Engineer: The surface our binder covers is mostly helical, with aromatic side chains set among acidic ones and a few basic ones. It belongs to an Immunity protein 30 domain-containing protein.

The target sequence, possibly one domain, is MFTDTLSSFLEKLASEEDLDEWYLSTFIDENIYSLSPTEAFEFSSHVIKLIKEKAPPDYTYELLSILLALQRQSNTTQIPETLKNSLNLFDDLIKKNPEKYVLNLAHELAQNYRIKL

The starting 92-residue minibinder is SEKLDRAIEKAEKAKGIDLDELLEHAREILRALVPVFRKTDPKIKKNQIERKRSLNMIFNILFRVAKQNKIGTSEKEFLKKYRAIYEELAAQ

Folding the sequences together gives this model.
Amino acid sequence: MFTDTLSSFLEKLASEEDLDEWYLSTFIDENIYSLSPTEAFEFSSHVIKLIKEKAPPDYTYELLSILLALQRQSNTTQIPETLKNSLNLFDDLIKKNPEKYVLNLAHELAQNYRIKL
Amino acid sequence: SEKLDRAIEKAEKAKGIDLDELLEHAREILRALVPVFRKTDPKIKKNQIERKRSLNMIFNILFRVAKQNKIGTSEKEFLKKYRAIYEELAAQ
């Protein structure tokens, strides 16, 4: 359900459709704020996997934003299993991506997970 | 813009503030943001995406400030107020 909804959202981003001003916050409000902390933690693993696979690479910002919302909703600093296997993920993103939007999210996520950069 | 950057920095340095004070910081930032948006062609896809990403980035910064100041608002409630402020300012 969440994974199908996320896939549809990413497809919409890739389309020529002009998205609502609140495209990302609307997705988060409709699909993340209603999750239990346990569900949010479990779905974080899926989103991390997508970020690691760089699929799709054009939407790393959106995936990081969704991960941050999931991490906040999970009410934990516990590191999901898919991230434990790739603790260098945020440091790699910071080094490889010059965009301020991505840098800010990667720094905040590393802080929230207690990962040293 | 320099005005926008100064407003964001001021919010990030804020300590001991309550929700009303945080929302005034949000208003100051968004008041500086709207003219920046108006300078770009809204029909260009890149500008549409960058506007949306800027709004989301600023929200995340402000909500982090809320948590740092132990303001007892949920992310959902704070987002609702943040959106309302932007929509008011953008309509002017």

Analyst: The binder meets that surface with helices 3 and 4. All structures and binding effects here are inferred by computation, not measured.

Engineer: What does R83G do, in helix 4?

Analyst: It is predicted to bind more weakly. The arginine rests against target W22, which glycine, lacking a side chain, hardly reaches.

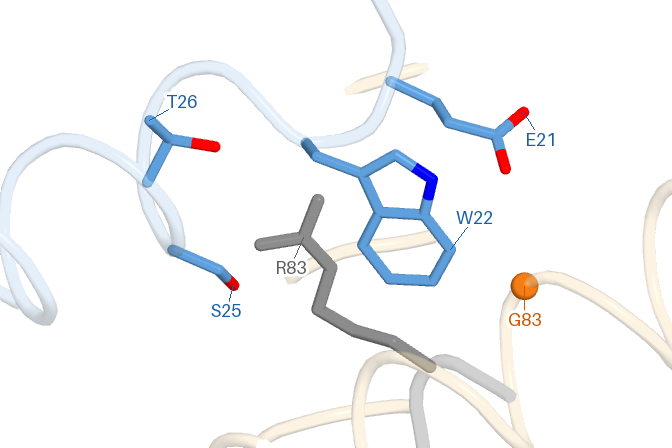
R83G near target E21, W22, S25 and T26, with the old side chain gray, the new orange and target residues blue. These views use one predicted model apiece and draw its polar contacts as dashes; some don't hold up in repeat predictions, and the text doesn't count them.

Engineer: And R83E?

Analyst: That is also expected to reduce affinity. Glutamate still contacts target W22 and adds a hydrogen bond to target S25, but binder K45 and K52 each lose one to the target backbone, which may outweigh the gain.

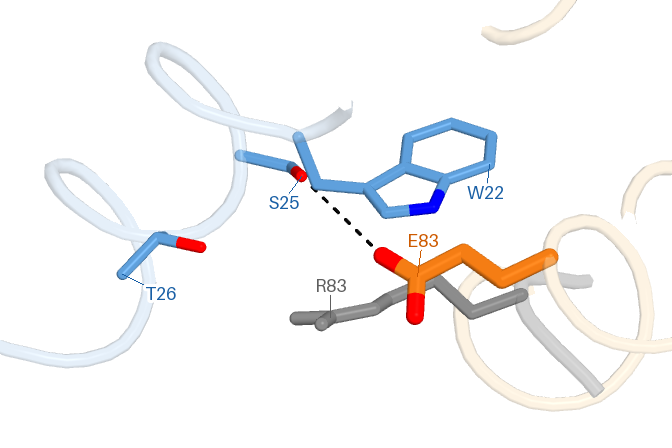
R83E beside target W22, S25 and T26.

Engineer: How about E75T, in the same helix?

Analyst: It is predicted to be harmless, without improving on the start. Threonine stays against target Y33 but gives up the hydrogen bond to it and the salt bridge with target R72, so those bonds seem dispensable here.

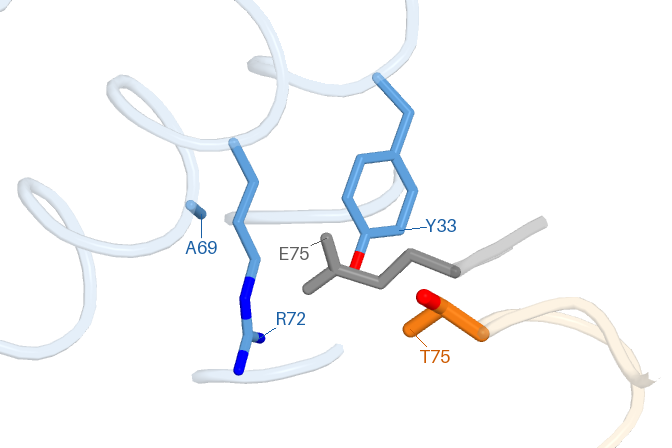
E75T with target Y33, A69 and R72.

Engineer: What happens with M57F, in helix 3?

Analyst: It is predicted to bind more tightly and becomes the current lead. Phenylalanine keeps the backbone hydrogen bond to target Y61 and the packing against target Y101, while also reaching target K100 and N104. The broad ring probably covers this patch more fully.

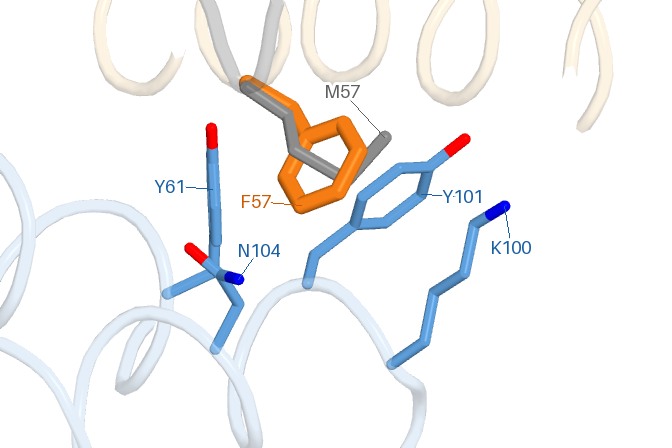
M57F among target Y61, K100, Y101 and N104.

Engineer: From there, what about K76E in helix 4?

Analyst: The change is predicted to be harmful. Contact with target Y33 survives, but a salt bridge to target D29 turns into two neighboring negative charges, which likely repel.

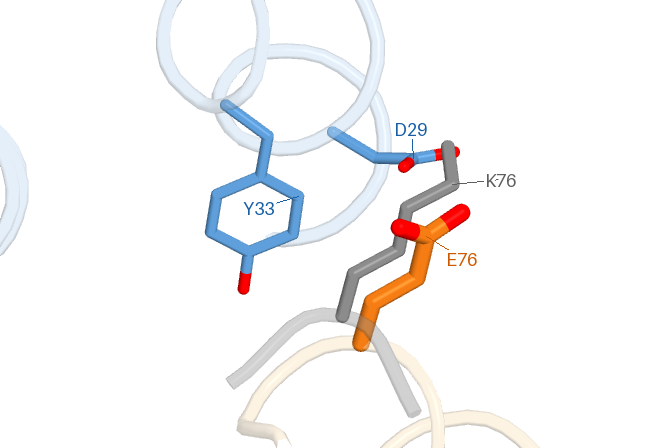
K76E beside target D29 and Y33.

Engineer: And R64Q, in helix 3?

Analyst: Predicted binding is worse. Arginine lies against target E108 and pairs with its charge, whereas neutral glutamine only grazes it. Binder K67 picks up a salt bridge to that glutamate, apparently without compensating fully.

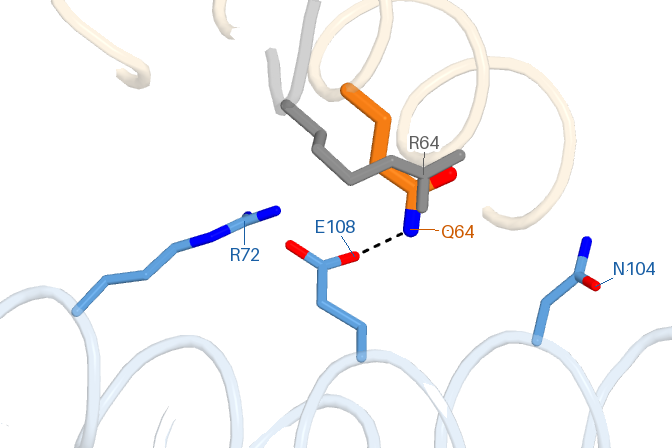
R64Q near target R72, N104 and E108.

Engineer: What does Y82F do, in helix 4?

Analyst: It is expected to reduce affinity sharply. Only a hydroxyl is removed, and either ring sits against target W22. Binder R64 loses its packing against target E108, but the contacts don't explain so large an effect.

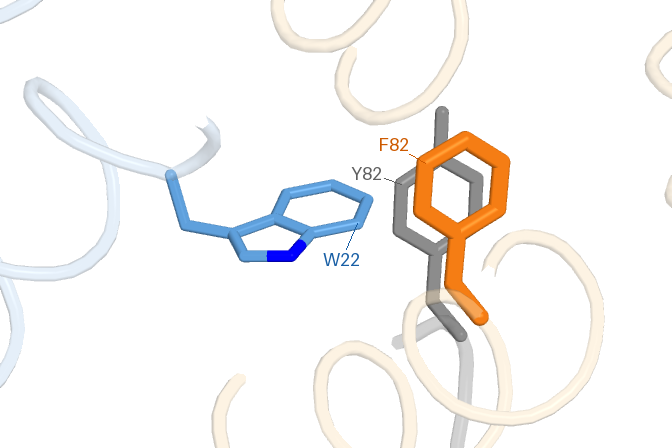
Y82F beside target W22.

Engineer: How does K76L fare?

Analyst: It is predicted to bind far more weakly. Leucine touches target D29 and Y33 but cannot form lysine's salt bridge, and binder K52 also loses its bridge to target D18. Together with K76E, this suggests that position 76 needs positive charge.

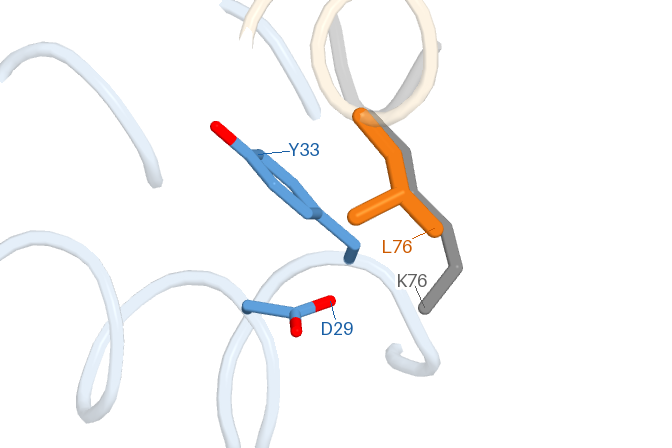
K76L with target D29 and Y33.

Engineer: What about N60L, in helix 3?

Analyst: Predicted affinity is about the same, and the change is not kept. Asparagine contacts target L68 and hydrogen-bonds to target R72. Leucine merely brushes these and target Y61, S65 and L105, so the position seems tolerant.

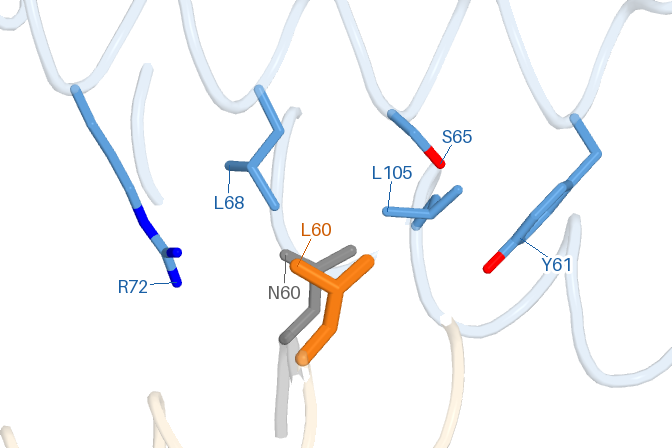
N60L among target Y61, S65, L68, R72 and L105.

Engineer: And T73V, in a loop?

Analyst: This step is predicted to be helpful, and it joins M57F in the current lead. Neither residue has a lasting contact with the target. A salt bridge appears between binder R53 and target E99, so the effect may be indirect, though its cause is unclear.

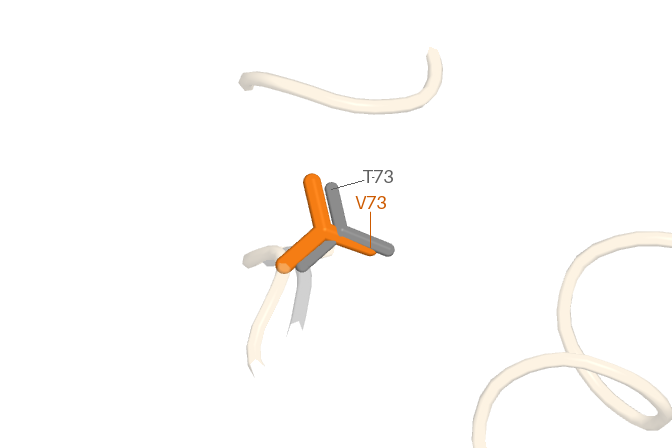
T73V, with no target residue close enough to draw.

Engineer: What comes of L79I, in helix 4?

Analyst: It is predicted to bind worse. Leucine touches target S25 and Y33, while isoleucine keeps only S25, perhaps because branching nearer the backbone fits less well. Binder Q48 gains contact with target D18, but the new bridge to target E99 goes, as does a hydrogen bond from binder N60 to target R72.

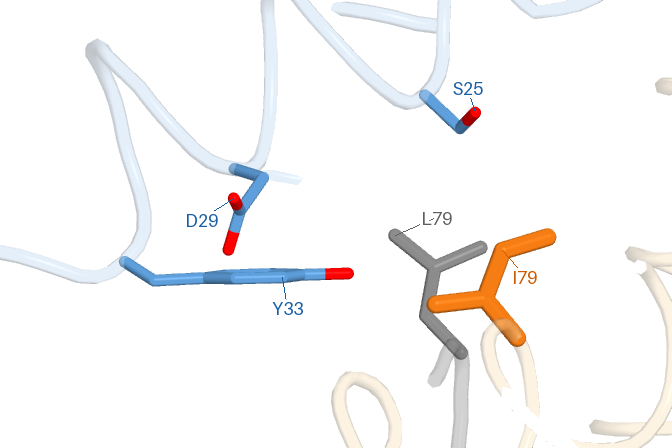
L79I near target S25, D29 and Y33.

Engineer: What does K76E do on this current lead?

Analyst: Again it is expected to reduce affinity. Glutamate stays against target Y33 but faces target D29 with a like charge where lysine makes a salt bridge.

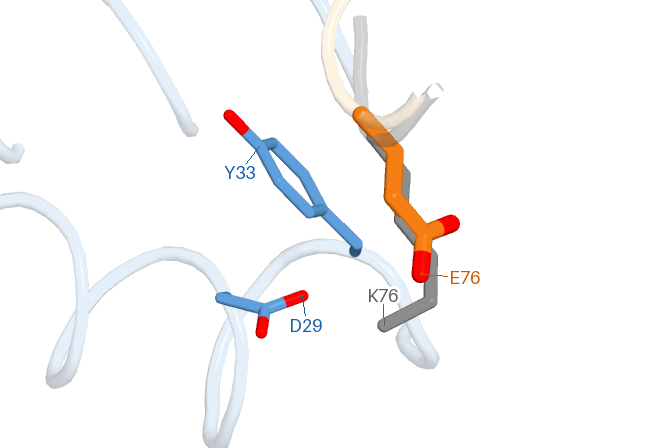
K76E next to target D29 and Y33.

Engineer: And its neighbor, E75D?

Analyst: That is predicted to be very harmful. The shorter aspartate still touches target Y33 but loses the hydrogen bond to it and the bridge to target R72. Threonine loses both at no evident cost in the starting design, so those losses alone don't explain this. Burying an unpaired charge is one possibility.

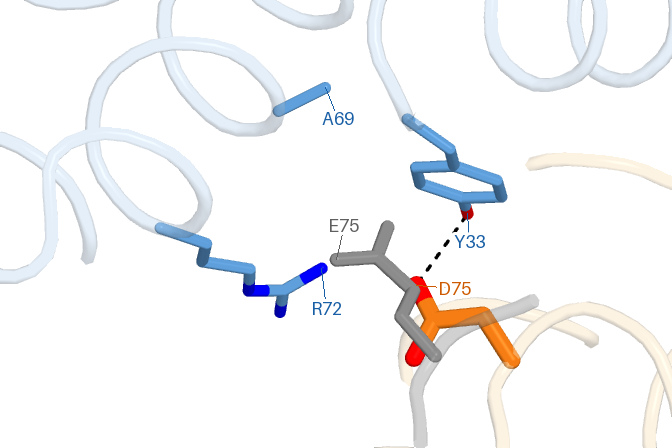
E75D with target Y33, A69 and R72.

Engineer: How about F63L, in helix 3?

Analyst: It is predicted to be harmless, and the current lead stands. The ring lies against target R72, which leucine scarcely meets. New contacts from binder L79 to target D29 and binder R83 to target S25 may offset that.

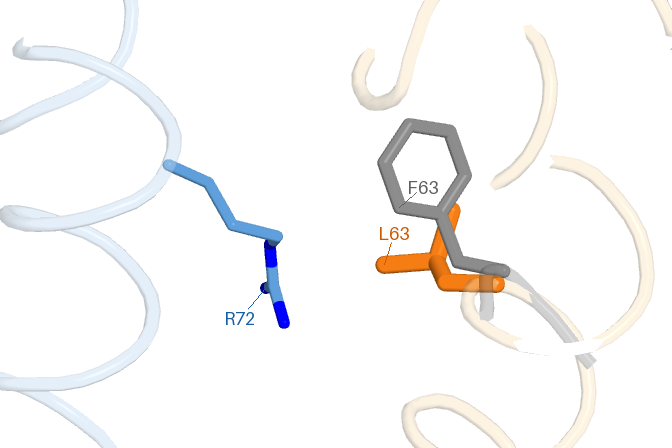
F63L beside target R72.

Engineer: What does K52R do, in the same helix?

Analyst: It is predicted to bind much more tightly and is carried into the current lead. Lysine bridges to target D18, hydrogen-bonds to the backbone of target L19 and touches target L19, E21 and Y23. Arginine instead lies against target E21 and L24 and pairs with target E62. Binder Q48 takes over hydrogen bonding to target D18 and L19, although binder R53 loses target E99. The longer side chain plausibly reaches a different acid while its neighbor keeps the target loop engaged.

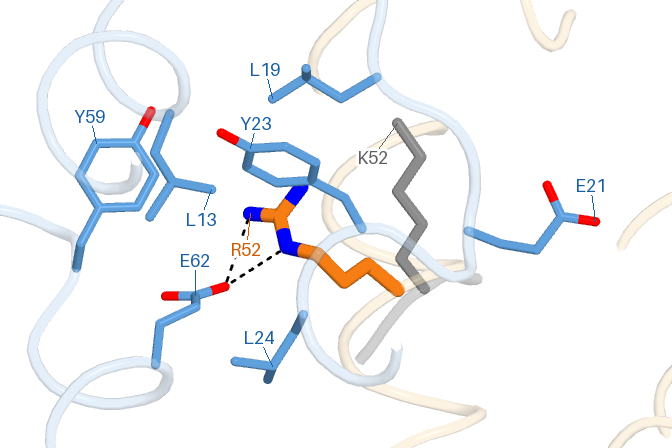
K52R among target L13, L19, E21, Y23, L24, Y59 and E62.

Engineer: And E50V, nearby?

Analyst: Expected affinity hardly moves, so glutamate stays. It touches and hydrogen-bonds to target Y101, whereas valine makes no stable contact, suggesting that this interaction adds little.

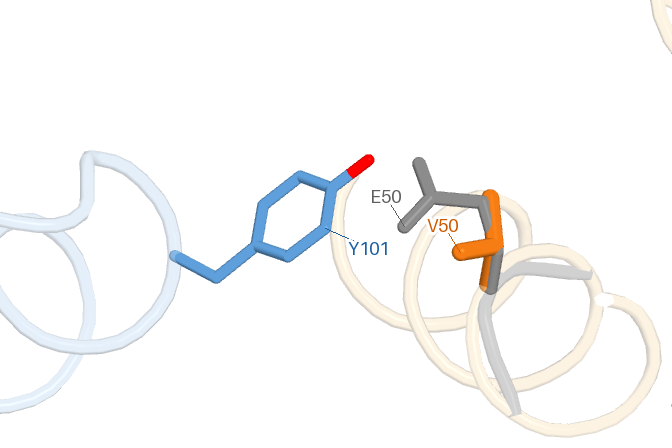
E50V near target Y101.

Engineer: What about F57L?

Analyst: It is predicted to bind about equally well, and phenylalanine is retained. Both residues contact target Y101 and N104 and keep the backbone hydrogen bond to target Y61. Covering that patch seems to matter more than being aromatic.

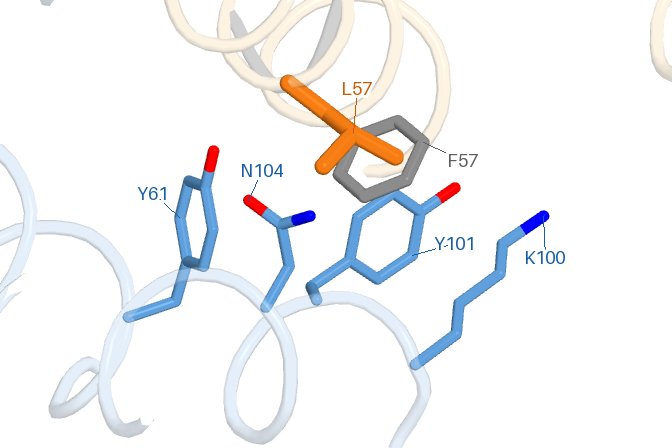
F57L among target Y61, K100, Y101 and N104.

Engineer: Which design comes out best overall?

Analyst: M57F+T73V+K52R, which is predicted to bind far better than the start, with a confidently modelled interface.

Its sequence is SEKLDRAIEKAEKAKGIDLDELLEHAREILRALVPVFRKTDPKIKKNQIERRRSLNFIFNILFRVAKQNKIGVSEKEFLKKYRAIYEELAAQ

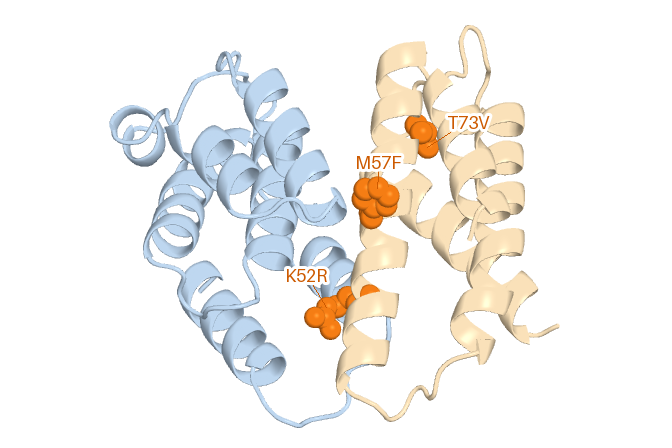
The whole final complex, with the target pale blue, the binder pale orange and the side chains of M57F+T73V+K52R as orange spheres.

Engineer: So what does this target want from a binder?

Analyst: The predictions favor positive side chains facing its acids: binder R52 at target E62, binder R64 at target E108 and binder K76 at target D29. They also favor phenylalanine or leucine at binder position 57, against target Y101 and N104, and valine at loop position 73. In helix 4, they prefer binder Y82 and R83 against target W22, and binder L79 across target S25 and Y33.

Binder positions 50, 60 and 63 each tolerate the one alternative tried. Binder R53, N56 and Y86 also line the interface, but no step tests them.

The predictions argue against removing the positive charge at binder position 64 or 76, or placing glycine or glutamate at 83. They also disfavor Y82F, L79I and E75D, so even a chemically similar side chain can be a poor substitute on this surface.